The target is a class I SAM-dependent methyltransferase from Betaproteobacteria.

Target sequence: MSALLLHLLKTPTLTGAVAPSSRYLASAMVRATGEVHHVVELGAGTGPITKELRSRLPHASLVAVEMQPSLAQQLRNKFSGLDVREDLAHEVLDGLVYPDPVAVVSSLPFRSLPQDMREVTVASIERLLRRVPGSRLVQFTYQPRAPFEAAADFRWHKTCSVWRNAPPAGVWVLQSLSTT

Starting minibinder sequence: MSDGRYRITFEAEGPAEGLFDLFREFAASWALSLAINAPDYLELADEGPVEEEFEEGDYIFRMRVERLN

Backbone model:
Amino acid sequence: MSALLLHLLKTPTLTGAVAPSSRYLASAMVRATGEVHHVVELGAGTGPITKELRSRLPHASLVAVEMQPSLAQQLRNKFSGLDVREDLAHEVLDGLVYPDPVAVVSSLPFRSLPQDMREVTVASIERLLRRVPGSRLVQFTYQPRAPFEAAADFRWHKTCSVWRNAPPAGVWVLQSLSTT
Amino acid sequence: MSDGRYRITFEAEGPAEGLFDLFREFAASWALSLAINAPDYLELADEGPVEEEFEEGDYIFRMRVERLN
């Protein structure tokens, strides 16, 4: 597989399926959140999942994390009153406190992250999920495997594949095994 | 390289109108994933058949990768 083809797959606007696949993927991601009062979106980008979250979960609090300044500003302009955090995911996550379950909704490309950034980010997600029982991570990936190797007290579950995407995306949920 | 034999199957069923166009889109999308992620699919298929089934309106689509030997 050529590096050019892999690059094109990681550039949604070049696949020719950005808008339709974003709609189907965004819908599947939000359906996987369950009924929660709090959502944290990692890697919000231009906000296709953000839009779906606001529409389907209008009463949930939403924090959108986007470290790229121009994208964060676009989100603030597009979504009135949205809490946009222009920072690294692990720094935002470690500062969050919730009284009831939160859904972390992530578009982060864990496969492509440098190993140290991946490890720090995964650790911060797992700390949040442990800290707030009943919480979950919703993540998509283009690989036919779980997004990352989770700690032993967590379990991945694939909820669906979204084939109206190029390539198809798997939607996965990570939950703690000890949730009482 | 694996020395196994494998089968890749794409299936579609449903009303005639739109079937071939939708099948083409479905197969092209999955073919791209199979090409990019070939090592993962071979390893997964060695552990058991890899299957995906989708319902969309009156259409049903399936993809399958399996080891034969």
């Amino acid at each position: 597989m050529s590096a050019l083809l892999l690059h094109l797959l990681k550039t949604p606007t070049l696949t020719g399926a950005v808008a339709p696949s974003s709609r189907y993927l965004a819908s599947a991601m939000v359906r996987a959140t369950g009924e929660v009062h709090h959502v944290v979106e990692l890697g919000a980008g231009t906000g296709p999942i953000t839009k779906e979250l606001r529409s389907r979960l209008p009463h949930a609090s939403l924090v959108a994390v986007e470290m790229q300044p121009s994208l964060a500003q676009q989100l603030r302009n597009k979504f009135s009153g949205l809490d946009v955090r222009e920072d690294l995911a692990h720094e935002v996550l470690d500062g969050l406190v919730y009284p009831d379950p939160v859904a972390v909704v992530s578009s982060l490309p864990f496969r492509s992250l440098p190993q140290d950034m991946r490890e720090v980010t995964v650790a911060s997600i797992e700390r949040l999920l442990r800290r707030v029982p009943g919480s979950r991570l919703v993540q998509f990936t283009y690989q036919p495997r779980a997004p990352f190797e989770a700690a032993a007290d967590f379990r991945w579950h694939k909820t669906c594949s979204v084939w109206r995407n190029a390539p198809p995306a798997g939607v996965w949920v990570l939950q703690s095994l000890s949730t009482t | 390289m694996s020395d196994g034999r494998y089968r890749i199957t794409f299936e579609a069923e449903g009303p005639a109108e739109g079937l071939f166009d939708l099948f083409r889109e479905f197969a092209a999308s999955w073919a791209l994933s199979l090409a990019i992620n070939a090592p993962d699919y071979l390893e997964l298929a060695d552990e058991g058949p890899v299957e995906e089934e989708f319902e969309e309106g009156d259409y049903i689509f399936r993809m399958r990768v399996e080891r034969l030997n």

Every structure and binding effect described here is predicted by computation, not measured.

The first variant, I36L, alters a residue in the binder's first helix that packs against target Leu9. It is predicted to bind comparably to the starting design, which remains the template, the best design so far. Leucine only grazes target Pro167, so the Leu9 contact appears dispensable.

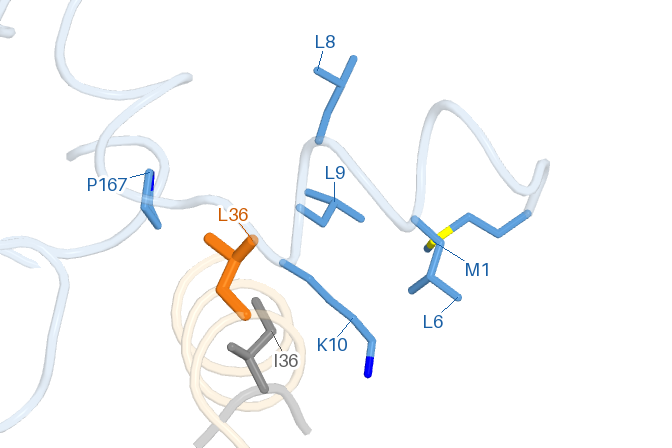
I36L near target Leu9 and Pro167, with the old side chain in gray, the new one in orange and target residues in blue. Each close-up shows one of several predicted models, with close polar atoms joined by dashes; the text goes by what most predictions agree on, which may be fewer bonds.

N37T replaces the adjacent asparagine, which hydrogen-bonds to the backbone of target Tyr142 and packs against Gln143 and Pro144. Predicted affinity worsens sharply. Threonine retains only the Gln143 contact, probably because its short, branched side chain cannot reach the backbone as the amide does.

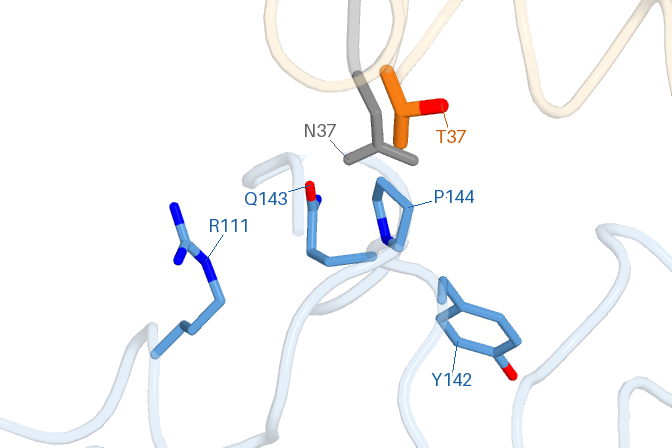
N37T beside target Tyr142, Gln143 and Pro144.

L32M/N37G/E56K/F61E changes that asparagine again, along with Leu32 (against target Leu5, Leu9 and Pro167), Glu56 (salt-bridged to target Arg164) and Phe61 (against target Trp163). Computed affinity stands far below the template's, and no reliable pose emerges. Losing the amide, reversing a charge and putting a carboxylate at a hydrophobic contact could each contribute.

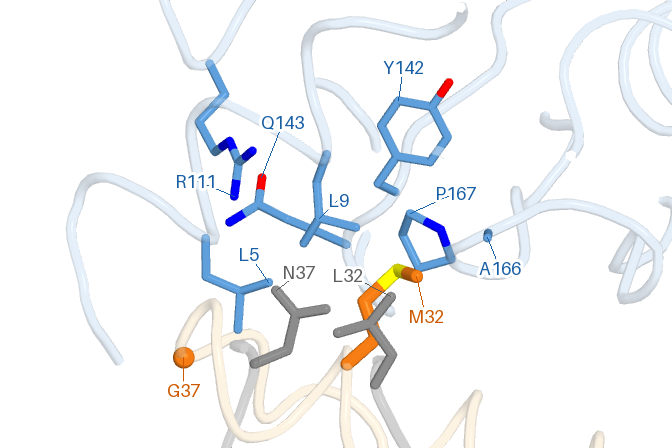
L32M and N37G laid onto the template's pose, near target Leu5, Leu9, Tyr142 and Pro167.

In E25L/S29F/E52S/F61W, the original Glu25 pairs with target Arg164, and Ser29 hydrogen-bonds to the backbone of target Trp163 and Asn165 while touching Pro168. Glu52 bonds to target Lys158 and Ser161, and Phe61 meets Trp163. Under these mutations, predicted affinity goes down. Phe29 spreads along the target loop from Trp163 to Pro168, and Leu25 and Trp61 contact Trp163, but Ser52 hardly reaches Ser161. The added packing may not repay the lost salt bridges and hydrogen bonds.

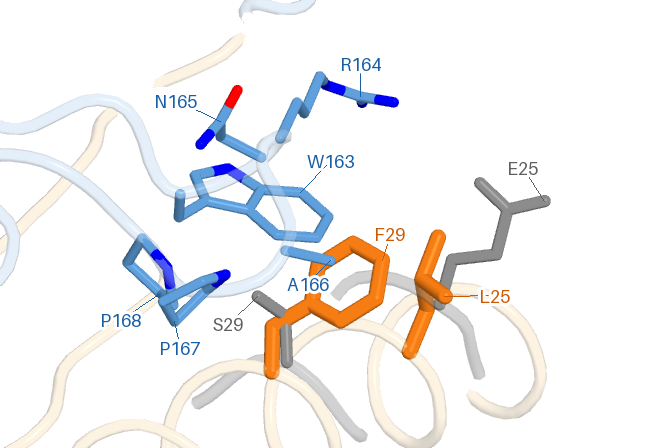
S29F and E25L along the target loop from Trp163 to Pro168.

S29L changes only the serine that bonds to this loop's backbone. Compared with the template, its modelled binding is judged better, and it becomes the new template. Leucine packs against target Trp163, Ala166 and Pro168, while binder Ile36 gains target Pro167 and binder Trp30 loses target Ser161. Covering this nonpolar patch is apparently worth more than the serine's hydrogen bonds.

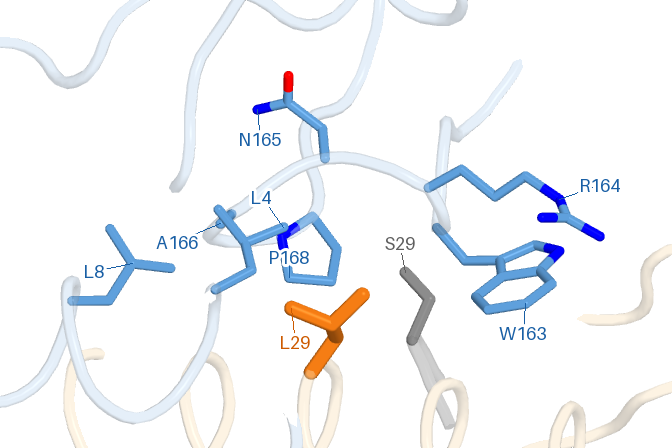
S29L among target Trp163, Ala166 and Pro168.

G18E falls in a binder loop with no persistent target contact. The mutation neither helps nor hurts predicted binding, and the template is unchanged. The glutamate also stays clear of the target, which probably explains the tolerance.

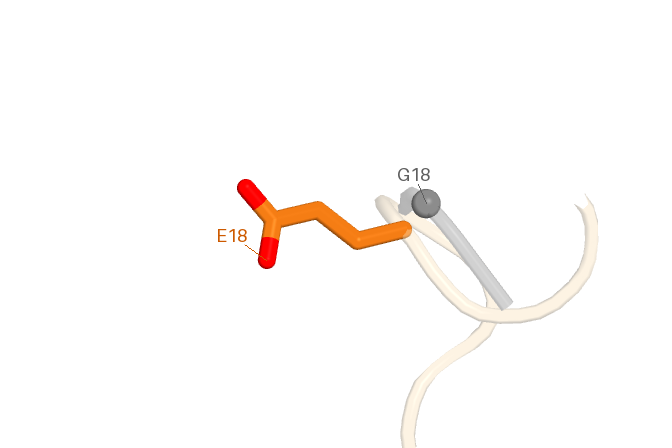
G18E, with no target residue close enough to be drawn.

E56N replaces a glutamate on the binder's second strand that, in the current template, packs against and hydrogen-bonds to target Trp163 and forms a salt bridge with Arg164. The variant is predicted to be a weaker binder. Asparagine only brushes Trp163, seemingly lacking both the reach and the charge for these interactions.

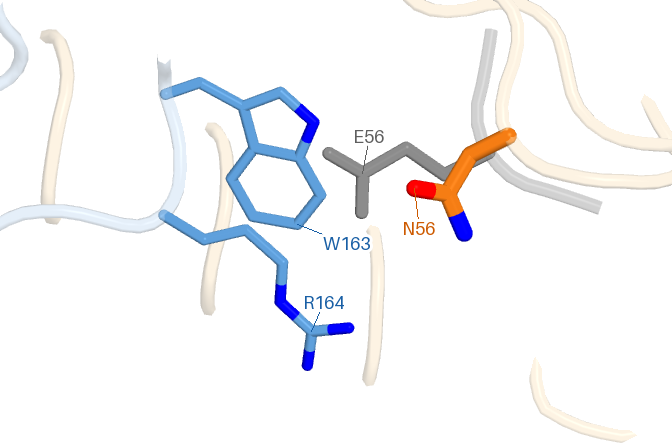
E56N beside target Trp163 and Arg164.

W30I removes a helix tryptophan resting on target Trp163 and Pro168. Predicted affinity worsens. Isoleucine keeps Trp163 but not Pro168, and nearby contacts shift: binder Phe10 gains Trp163, while binder Leu29 loses it and Glu56 loses its hydrogen bond. The broad indole may therefore support its neighbours as well as covering the target.

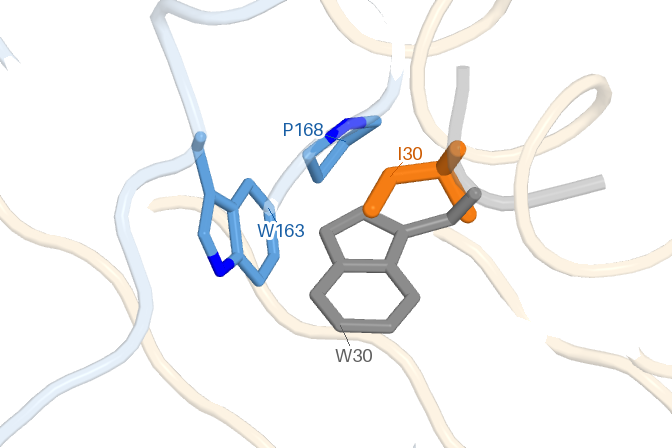
W30I beside target Trp163 and Pro168.

L22F/L32V/Y41F/E52H alters Leu22, at the fringe of target Trp163 and Arg164; Leu32, against target Leu5 and Pro167; Tyr41, against target Pro144; and Glu52, the partner of target Lys158 and Ser161. Expected affinity stands well below the template's. Without a dependable pose, contacts cannot explain the drop, although losing the Glu52 charge is one candidate.

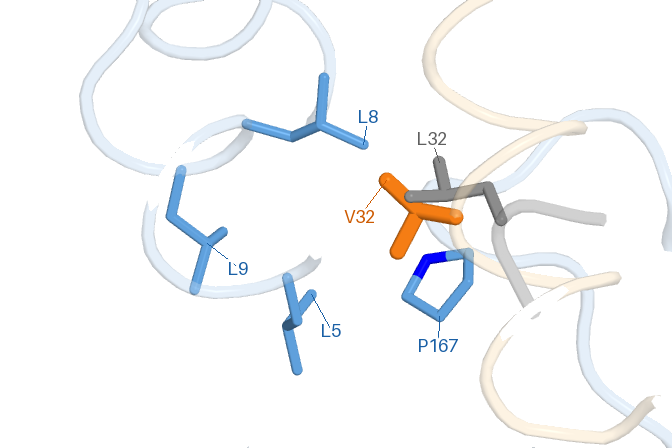
L32V near target Leu5, Leu8, Leu9 and Pro167.

L22R changes only the leucine that skims target Trp163 and Arg164. Under this mutation, predicted affinity holds steady, and the template is retained. The arginine lies near the like-charged Arg164, but a flexible side chain at the interface's edge may escape much of the repulsion.

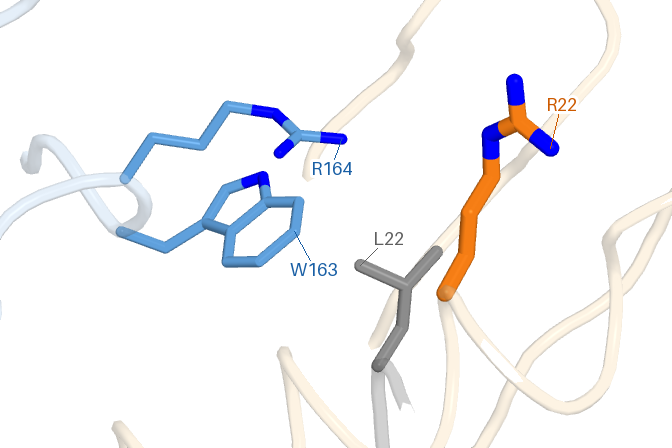
L22R near target Trp163 and Arg164.

F26I/L29F/L44V/E56F replaces Phe26, Leu29 and Glu56, all in contact with target Trp163, and Leu44, which packs against target Pro144 and Arg145. Its modelled binding is judged much worse than the template's, and its placement is uncertain. Reshaping so much of the surface around Trp163 while removing a salt bridge plausibly spoils the fit.

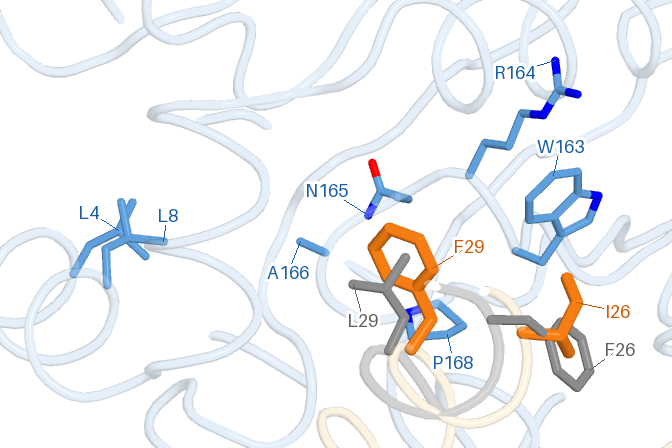
L29F and F26I near target Trp163, Ala166 and Pro168.

A28E/W30F/F54D/E56D changes Ala28, which has no lasting target contact, together with Trp30, Phe54 and Glu56, which surround target Trp163; Phe54 also touches target Ser161. The combination hurts predicted binding severely. Glu28 makes no steady contact, Phe30 and Asp54 keep their predecessors' partners, and Asp56 still pairs with target Arg164 but loses Trp163. These modest changes do not fully explain the drop, though burying Asp54 against an aromatic ring could be costly.

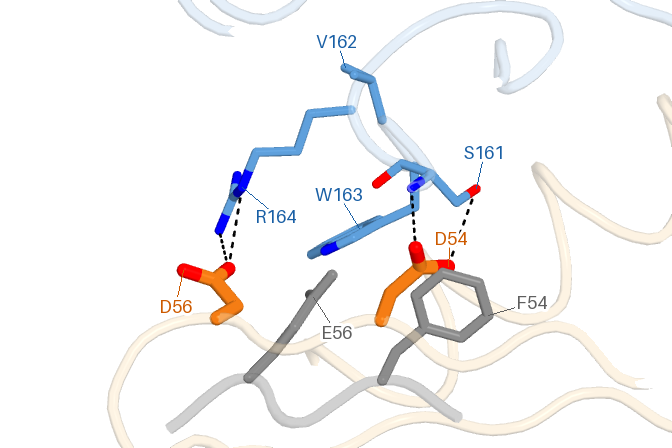
F54D and E56D near target Ser161, Trp163 and Arg164.

E56K reverses the charge of the glutamate that engages target Trp163 and Arg164. This variant is predicted to be a far weaker binder. Lysine lies against Arg164, and a new salt bridge from binder Glu25 to that arginine does not rescue it. Repulsion on top of lost attraction would explain why it fares worse than asparagine.

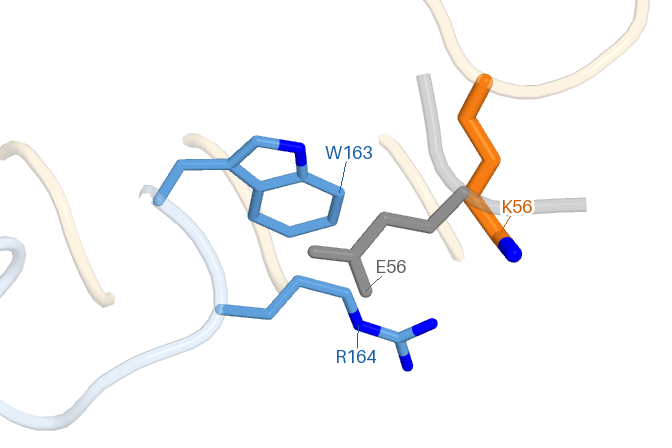
E56K beside target Trp163 and Arg164.

E56V puts a small hydrophobic residue at the same position. Computed affinity worsens. Valine packs against target Trp163 but makes no polar bonds, binder Phe61 loses Trp163, and binder Glu25 again pairs with target Arg164. Packing alone seems insufficient here, and both neutral single replacements cost less than charge reversal.

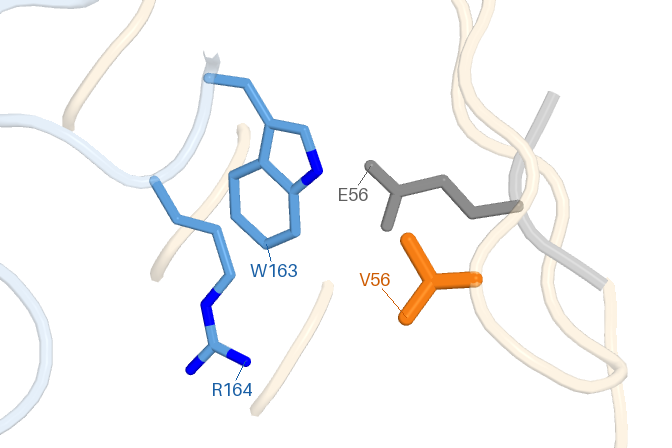
E56V beside target Trp163 and Arg164.

I36P/D40Y/E56G/F61L replaces Ile36, against target Pro167; Asp40, salt-bridged to target Arg145; and Glu56 and Phe61, both against target Trp163. Predicted affinity stands far beneath the template's, with no trustworthy pose. Proline may disrupt the helix, and two acidic partners of target arginines disappear, but these effects cannot be separated.

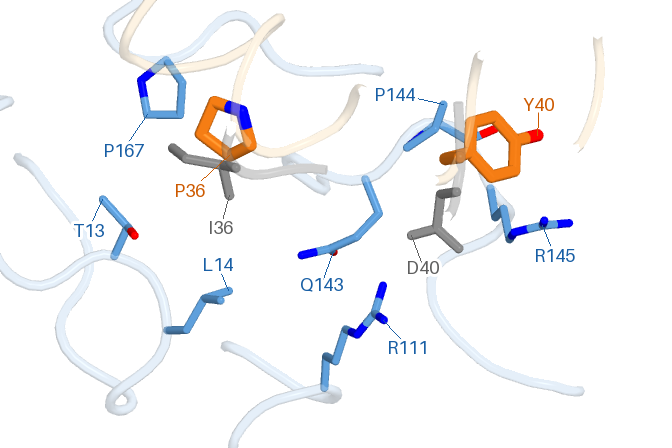
D40Y and I36P laid onto the template's pose, near target Pro144, Arg145 and Pro167.

L29R/L32R/E43D/L44R alters Leu29 and Leu32, which cover the target's Trp163 to Pro168 loop, and Glu43 and Leu44, which meet target Arg145 through a salt bridge and packing, respectively. Under these mutations, expected affinity falls steeply. Arg29 and Arg44 hydrogen-bond to the backbone of target Arg164 and Pro144, respectively, but Arg32 and Asp43 hold no steady contact. Added positive charge probably suits a surface already bearing arginines poorly.

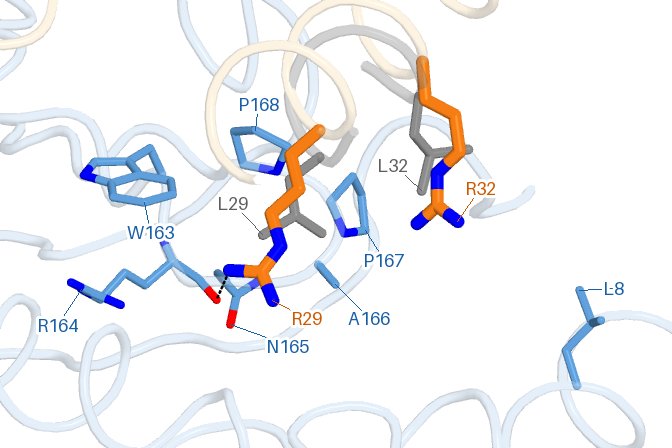
L29R and L32R near target Trp163, Arg164, Pro167 and Pro168.

G18E/I36L/F54H/F61L combines mutations at the non-contacting Gly18 and at Ile36, against target Pro167, with replacements of the two strand phenylalanines on target Trp163. Compared with the template, its predicted binding is judged better, and all four are carried forward. Glu18 remains away from the target, Leu36 packs against Pro167, His54 against target Ser161 and Trp163, and Leu61 against Trp163. Since these partners are unchanged, the contacts do not explain the gain. G18E and I36L each made little difference alone, which hints at the strand mutations or a joint effect, but no variant isolates the cause.

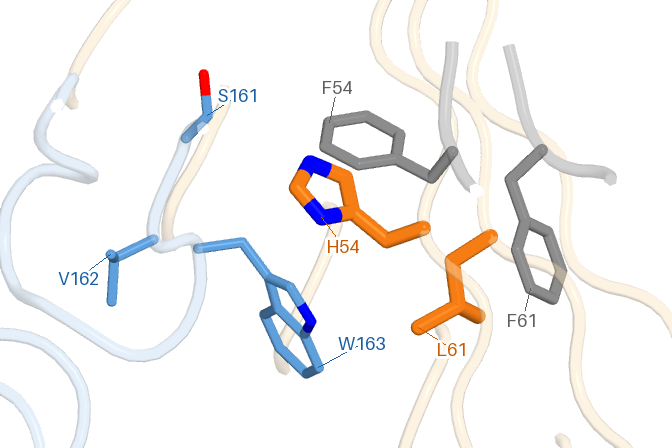
F54H and F61L beside target Ser161, Val162 and Trp163.

This last variant, G18E/S29L/I36L/F54H/F61L relative to the start, is the best overall and is predicted to bind far better than the starting design.

Final sequence: MSDGRYRITFEAEGPAEELFDLFREFAALWALSLALNAPDYLELADEGPVEEEHEEGDYILRMRVERLN

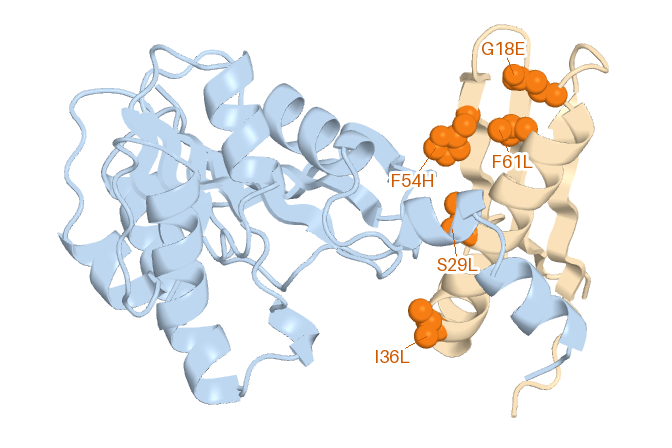
The final complex, with the target in pale blue, the binder in pale orange and side chains that differ from the start as orange spheres.

For this target, the predictions favor a close, largely nonpolar fit around Trp163 and the loop running to Pro168. On the binder, leucine does better than serine at position 29, where the final model also has it reaching target Leu14 and Ala17, and tryptophan does better than isoleucine at 30. Phe26, His54 and Leu61 complete the cover of Trp163, while Leu32 and Leu36 rest on target Pro167. At the target's other main loop, binder Asn37 bonds to the Tyr142 backbone, and binder Tyr41 and Leu44 pack against Pro144.

The predictions also favor acidic residues facing the target's basic ones. The evidence is clearest for binder Glu56, which pairs with Arg164 while bonding to Trp163. Binder Glu25 with Arg164, Asp40 and Glu43 with Arg145, and Glu52 with Lys158 fit the same pattern, although none is mutated alone. Binder positions 18, 22 and 36 tolerate the single changes tried. The changes to avoid are shortening Asn37, shrinking Trp30 to an aliphatic residue, and neutralizing or, above all, reversing the charge of Glu56.